Interviewer: The target is L-lysine cyclodeaminase from Rhodobacterales.

Target sequence: MTEIISFDEGQNGLDWLALTDALAQGHERPKANVEDVFMYRGKETLLNRSAWIDGMGLAVKCATISPDNKAQGKPMVDGAVFLFSDDNGQLEAIVDFHLVTKWKTAGDSLLAARRLARPDSENILIVGAGTVGRSLWEAYSTVFPNARFNVWNRSIEGAERFAQGCEGVVVASDLESLL

Starting minibinder: DEEDKVLLFFSPKGPIIVAVDDDLTKEDKKKVKKFMEKLLKKEGFDDEEIKKIMKKNKEISKEYLSF

Predicted starting complex, target first:
Amino acid sequence: MTEIISFDEGQNGLDWLALTDALAQGHERPKANVEDVFMYRGKETLLNRSAWIDGMGLAVKCATISPDNKAQGKPMVDGAVFLFSDDNGQLEAIVDFHLVTKWKTAGDSLLAARRLARPDSENILIVGAGTVGRSLWEAYSTVFPNARFNVWNRSIEGAERFAQGCEGVVVASDLESLL
Amino acid sequence: DEEDKVLLFFSPKGPIIVAVDDDLTKEDKKKVKKFMEKLLKKEGFDDEEIKKIMKKNKEISKEYLSF
Repeated sequence: MTEIISFDEGQNGLDWLALTDALAQGHERPKANVEDVFMYRGKETLLNRSAWIDGMGLAVKCATISPDNKAQGKPMVDGAVFLFSDDNGQLEAIVDFHLVTKWKTAGDSLLAARRLARPDSENILIVGAGTVGRSLWEAYSTVFPNARFNVWNRSIEGAERFAQGCEGVVVASDLESLL
Repeated sequence: DEEDKVLLFFSPKGPIIVAVDDDLTKEDKKKVKKFMEKLLKKEGFDDEEIKKIMKKNKEISKEYLSF
């Protein structure tokens, strides 16, 4: 039976440390067979990325990029991720595109930090007060719960809203103030 | 496409970690990189060391965010 995993269901069911462990284990598996298809219509793009890992499964990320949506207050990127059984090719899940984008983007960064950053790191600067920045704060707080977080954003109002929603984050009015 | 959303910087001398949201303009990215170079100068690195560190951090970002 095919599962449909909404953003909220996935967000509540995922764990950052478990995700980075899974990403690290994925790097140990045979190299994925990856094929991309790009279709273009003016400024619009359709991207399909398919990845097949023997013994694990098949994923297809389908995304559209519609730049004119920004002027209308709509997301410029949207899509879905399809997961198929390696055993019989049946569609097992449809996963919210933004969930996968959030957790993969912040998860890849967090994996790098877990492997390469000093374990006693005390200061973290987040540049950009958008959705990706909030995801980074969430992910990094798991590994660095005692670190001081600063946020800088081109719009000071955006940085202030970020800090109101993220406990313990200090707004940097300009980057030079952190020197 | 999503690989361009995060820029990572790890200072070799200290507990300073910089995570960068890729919603930035090209000008904003230049400001951040200049800030990183100034931070490294404050940490005691010379110009040649700074170039190596900045290059290494770019390679790390590419490696982890390229798939």

Designer: All structures and binding outcomes here are computed estimates, and none has been measured.

Interviewer: What does leucine in place of the binder's Ala19 do?

Designer: It is expected to make a stronger binder, and becomes the best design so far. Alanine offers only a backbone hydrogen bond to target Val127. Leucine keeps that, adds one to Leu125, and reaches Ile124, Leu136 and Tyr140, probably filling a hydrophobic patch beside the paired strands.

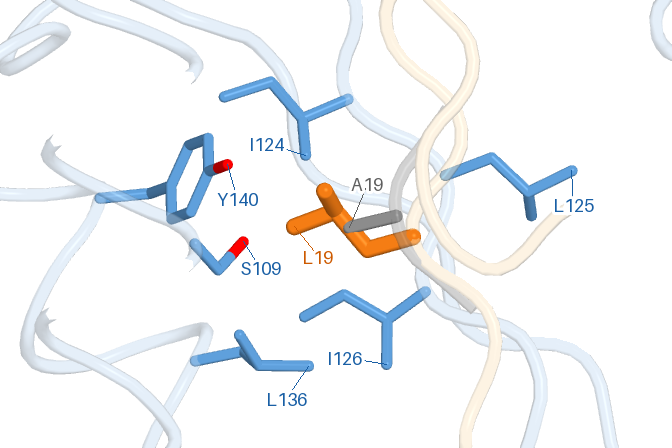
Leucine (orange) in place of Ala19 (gray), with target residues in blue, including Ile124, Leu136 and Tyr140. Only one of the repeated predictions is pictured each time, with dashes for its possible hydrogen bonds; the discussion ignores those that don't recur across predictions.

Interviewer: And glycine in place of binder Asp4?

Designer: The modelled interaction gets much weaker, so aspartate stays. It has no steady target contact, and glycine only grazes target Thr105. Elsewhere, binder Phe10 loses target Ala112 and binder Ile17 loses Tyr140, perhaps because the loop loosens.

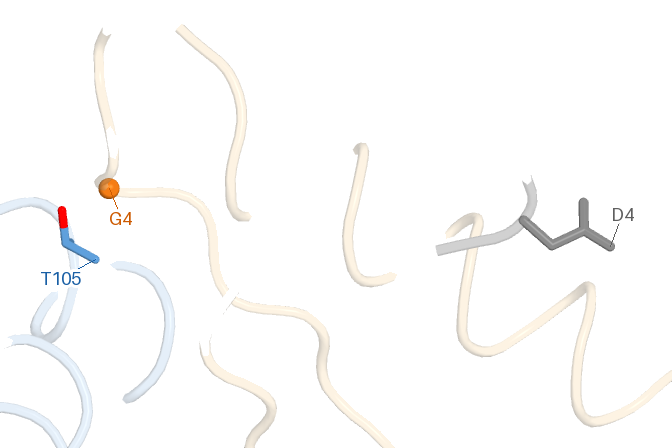
Glycine in place of Asp4 near target Thr105, with the old binder overlaid on the new pose.

Interviewer: The next step puts alanine in place of binder Asp21 and glutamate in place of Asp22.

Designer: The pair is computed to be favorable and carries forward. Alanine retains the backbone bond to target Val127 and contact with Val132. It gives up Gly128, which the longer Glu22 now reaches. Removing a charge beside Val132 may help, but neither mutation can be credited alone.

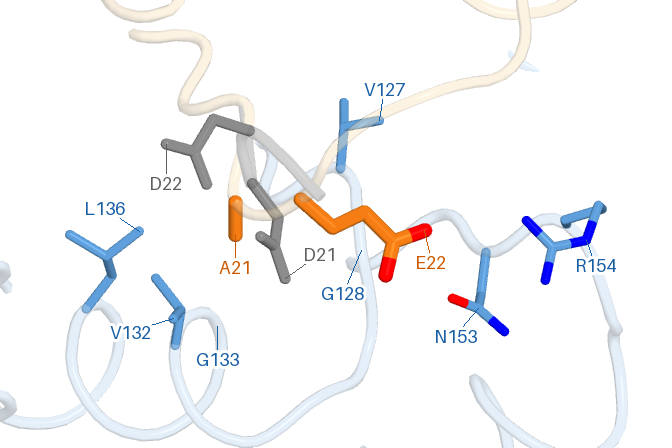
Alanine in place of Asp21 and glutamate in place of Asp22, near target Val127, Gly128 and Val132.

Interviewer: What about asparagine in place of Asp28 and leucine in place of Lys38, in the binder's first helix?

Designer: Predicted binding is about the same, and neither is adopted. Position 28 still rests against target Trp152. Leucine keeps contact with Leu179 but loses the salt bridge to Glu176, suggesting that bridge is dispensable here.

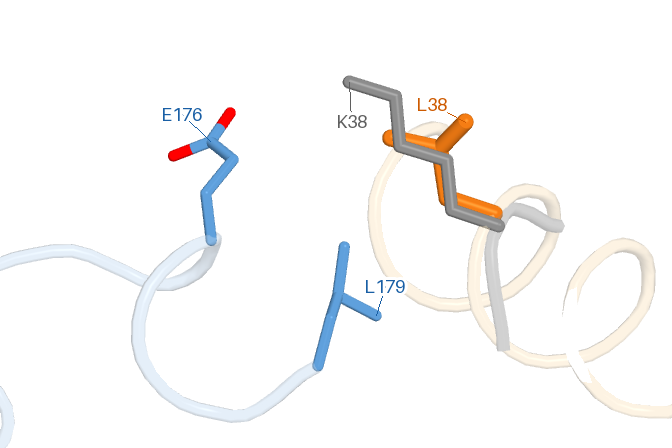
Leucine in place of Lys38, beside target Glu176 and Leu179.

Interviewer: Aspartate in place of binder Pro12?

Designer: The predicted effect is strongly negative, so proline remains. Both residues merely brush target Arg118, so contacts don't explain it. Proline may help shape the loop between the binder's strands.

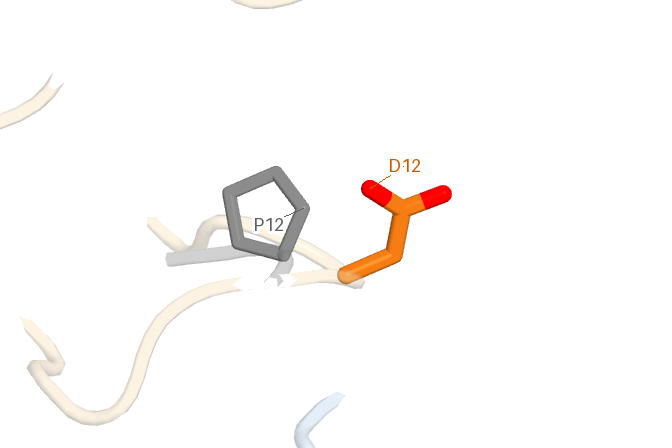
Aspartate in place of Pro12, with no target residue close enough to draw.

Interviewer: How about methionine in place of binder Val32, with phenylalanine in place of Leu65?

Designer: Together they are expected to hurt, and are dropped. Methionine adds target Trp152 and Leu175 to its Val127 contact, while phenylalanine adds Thr105 to Asp108 and Ser109. However, binder Tyr64 loses target Leu116. The extra bulk may disturb the fit.

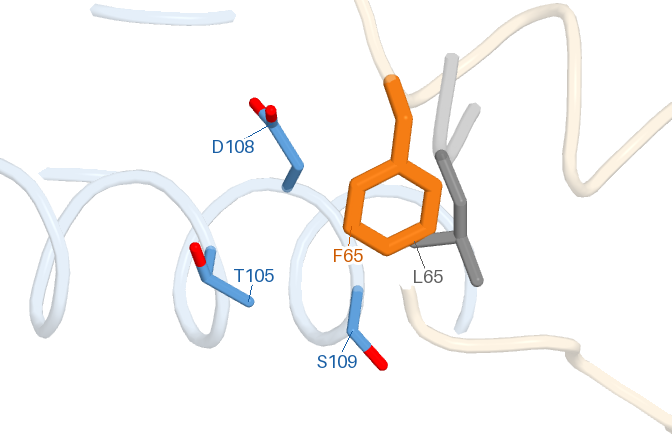
Phenylalanine in place of Leu65, near target Thr105, Asp108 and Ser109.

Interviewer: Glutamate in place of binder Leu19, and tyrosine in place of Leu39?

Designer: That is expected to be a far weaker binder and is set aside. Tyrosine still meets target Leu179, but glutamate loses leucine's hydrophobic contacts and both backbone bonds, only skimming Val127. A charge at that greasy patch is the likelier culprit, though this step doesn't isolate it.

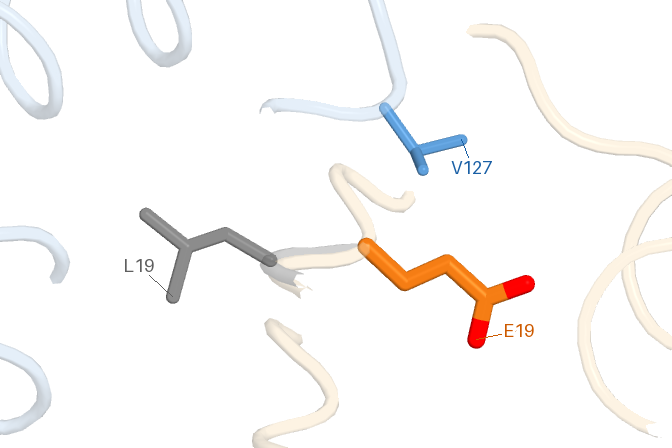
Glutamate in place of Leu19 near target Val127, with the old binder overlaid on the new pose.

Interviewer: Serine in place of binder Ala21?

Designer: The modelled interaction is essentially unchanged, and alanine stays. Serine preserves the contacts and adds hydrogen bonds to the backbone of target Val127 and Gly128. These may only repay the cost of taking its hydroxyl out of water.

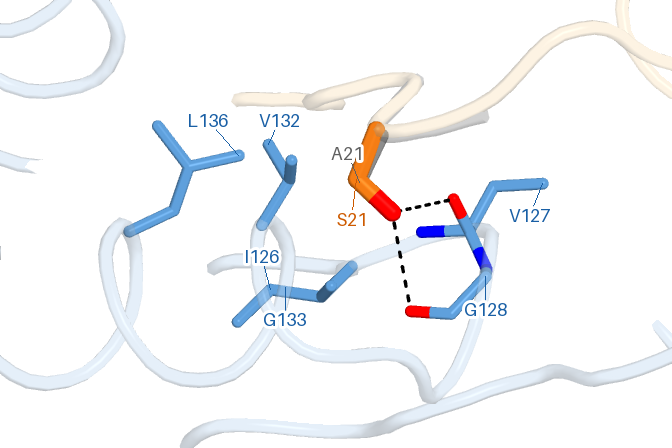
Serine in place of Ala21, near target Val127, Gly128 and Val132.

Interviewer: What does glycine in place of binder Asp4 do on the best design so far?

Designer: It is computed to be unfavorable here too, and is discarded. Neither residue holds a steady target contact. Binder Phe67 gains a backbone hydrogen bond to target Lys104, while binder Ile17 loses Ile124. Again, the effect seems indirect.

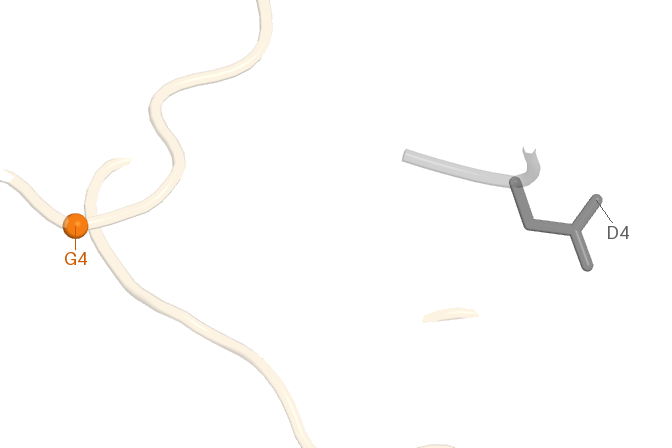
Glycine in place of Asp4, with the old binder overlaid and no target residue near enough to draw.

Interviewer: Methionine in place of binder Ile17, plus glutamate in place of Lys31?

Designer: The modelled interaction gets weaker, so both are left behind. Methionine keeps isoleucine's backbone bonds and its target neighbors Ala117, Ser121, Ile124, Tyr140 and Phe144. Glutamate sits more firmly against target Leu175 than lysine does. These contacts don't account for the decline, although branched isoleucine generally suits strands better.

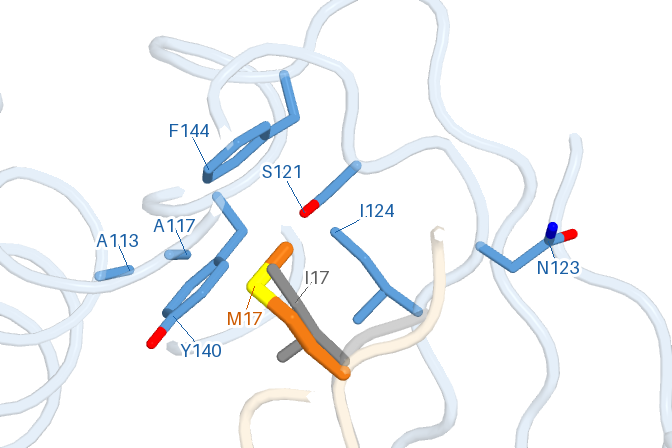
Methionine in place of Ile17, among target Ala117, Ile124, Tyr140 and Phe144.

Interviewer: Suppose the binder takes valine in place of both Ala21 and Lys42.

Designer: That is expected to hurt badly and isn't kept. Val21 retains its contacts and adds target Gly128. Val42 loses lysine's packing and backbone-directed hydrogen bond with target Leu179. That loss or crowding at position 21 could be responsible.

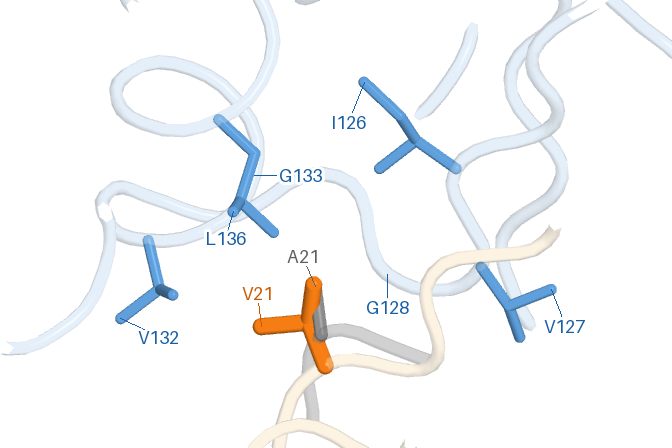
Valine in place of Ala21, near target Val127, Gly128 and Val132.

Interviewer: Phenylalanine in place of binder Glu22?

Designer: The predicted effect is negative, so glutamate stays. The ring trades contact with target Gly128 for Thr105 and Val132. This loop position may prefer a flexible, polar side chain.

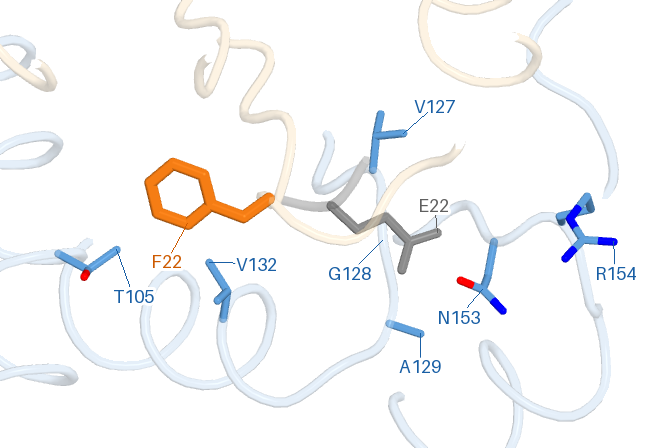
Phenylalanine in place of Glu22, near target Thr105, Gly128 and Val132.

Interviewer: Now the binder gets glycine in place of Leu19, isoleucine in place of Lys42, tryptophan in place of Tyr64 and methionine in place of Phe67.

Designer: The set is computed to be unfavorable and is dropped. Glycine loses leucine's packing and backbone bonds, isoleucine loses the hydrogen bond to target Leu179, and tryptophan loses target Arg115 and Leu116. Position 67 makes only glancing contact either way. The pose also shifts, so blame can't be apportioned.

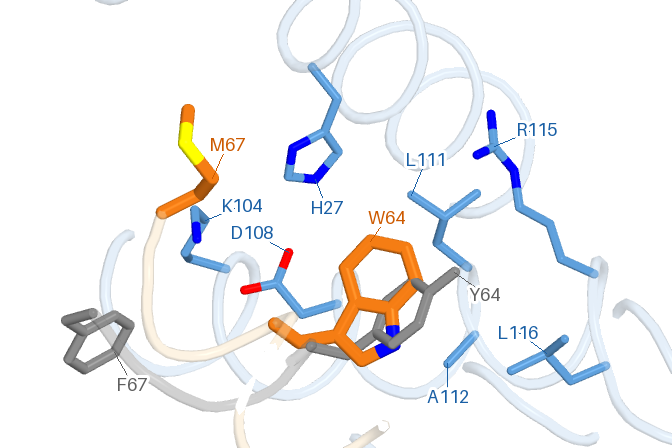
Tryptophan in place of Tyr64 and methionine in place of Phe67, near target Lys104, Leu111, Ala112 and Arg115.

Interviewer: And just alanine in place of binder Leu19?

Designer: The modelled interaction gets far weaker, and leucine is retained. Alanine touches only target Val127, both backbone bonds vanish, and the pose shifts, pulling binder Pro15 from target Glu122 and Asn123. Leucine's packing apparently holds the strands in register.

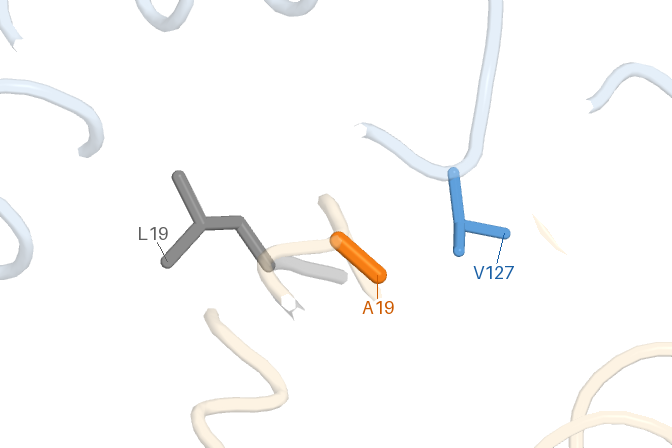
Alanine in place of Leu19 near target Val127, with the old binder overlaid on the new pose.

Interviewer: What about tyrosine in place of binder Glu3, serine in place of Ile16, isoleucine in place of Val18 and serine in place of Thr25?

Designer: This combination is expected to help and becomes the best design so far. Positions 3 and 25 have no steady target contact before or after. Ser16 eases away from target Asn123, and Ile18 lies against Leu125 as valine does. Isoleucine might fit more snugly, but the contacts reveal no clear cause.

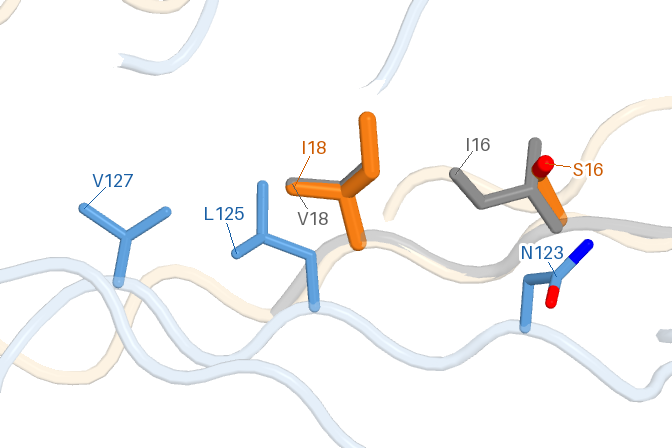
Isoleucine in place of Val18 and serine in place of Ile16, near target Asn123 and Leu125.

Interviewer: Proline in place of binder Ile17?

Designer: That is expected to be a much weaker binder, so isoleucine stays. Proline loses target Ala117, Ser121 and Phe144 and the backbone bond to Asn123, while binder Pro15 loses its bonds to Glu122 and Asn123. Lacking an amide hydrogen, proline probably unzips this end of the strand pairing.

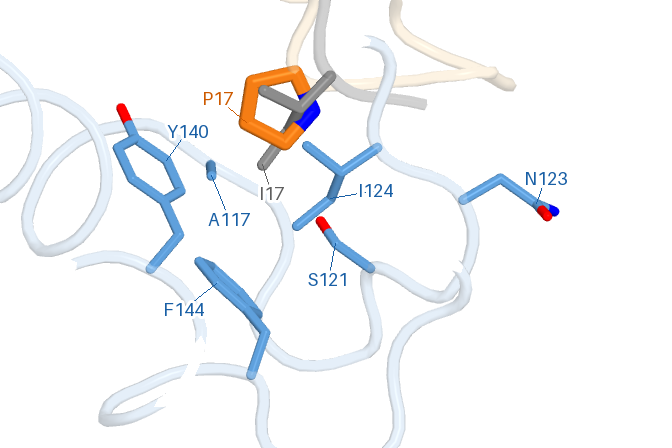
Proline in place of Ile17, near target Asn123, Ile124, Tyr140 and Phe144.

Interviewer: Which design comes out best overall?

Designer: The one carrying Tyr3, Ser16, Ile18, Leu19, Ala21, Glu22 and Ser25. It is predicted to bind far more strongly than the starting design, with a confidently modelled interface.

Final sequence: DEYDKVLLFFSPKGPSIILVAEDLSKEDKKKVKKFMEKLLKKEGFDDEEIKKIMKKNKEISKEYLSF

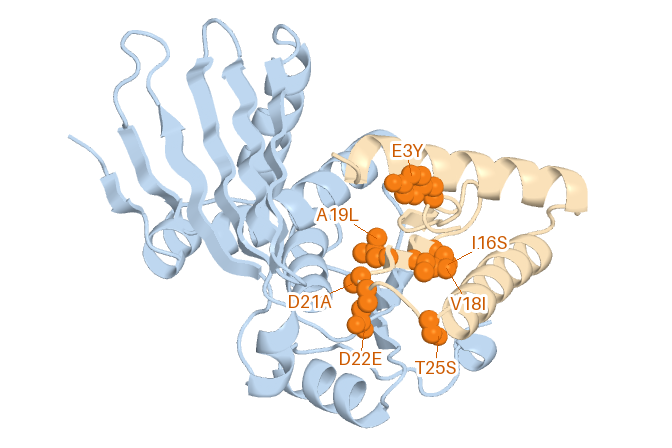
The final complex, with the target pale blue, the binder pale orange and mutated side chains as orange spheres.

Interviewer: So what does this target want from a binder?

Designer: The predictions favor a strand that pairs with target residues 122 to 127, anchored by binder Ile17 and Leu19 in the hydrophobic patch around target Ile124, Leu136, Tyr140 and Phe144. Binder position 21 suits small alanine or serine, and position 22 favors glutamate over phenylalanine.

Around that strand, the modelled binder uses hydrophobic Phe10 against target Leu116 and Ala117, and Phe35 against Leu125, Leu175, Leu178 and Leu179. Binder Lys42 and Tyr64 add packing and hydrogen bonds at target Leu179 and Arg115, though neither is changed alone.

The predictions disfavor a tiny or charged residue at binder position 19, proline at 17, glycine at 4 and aspartate at 12, and they do not reliably reward bulk that simply adds contacts.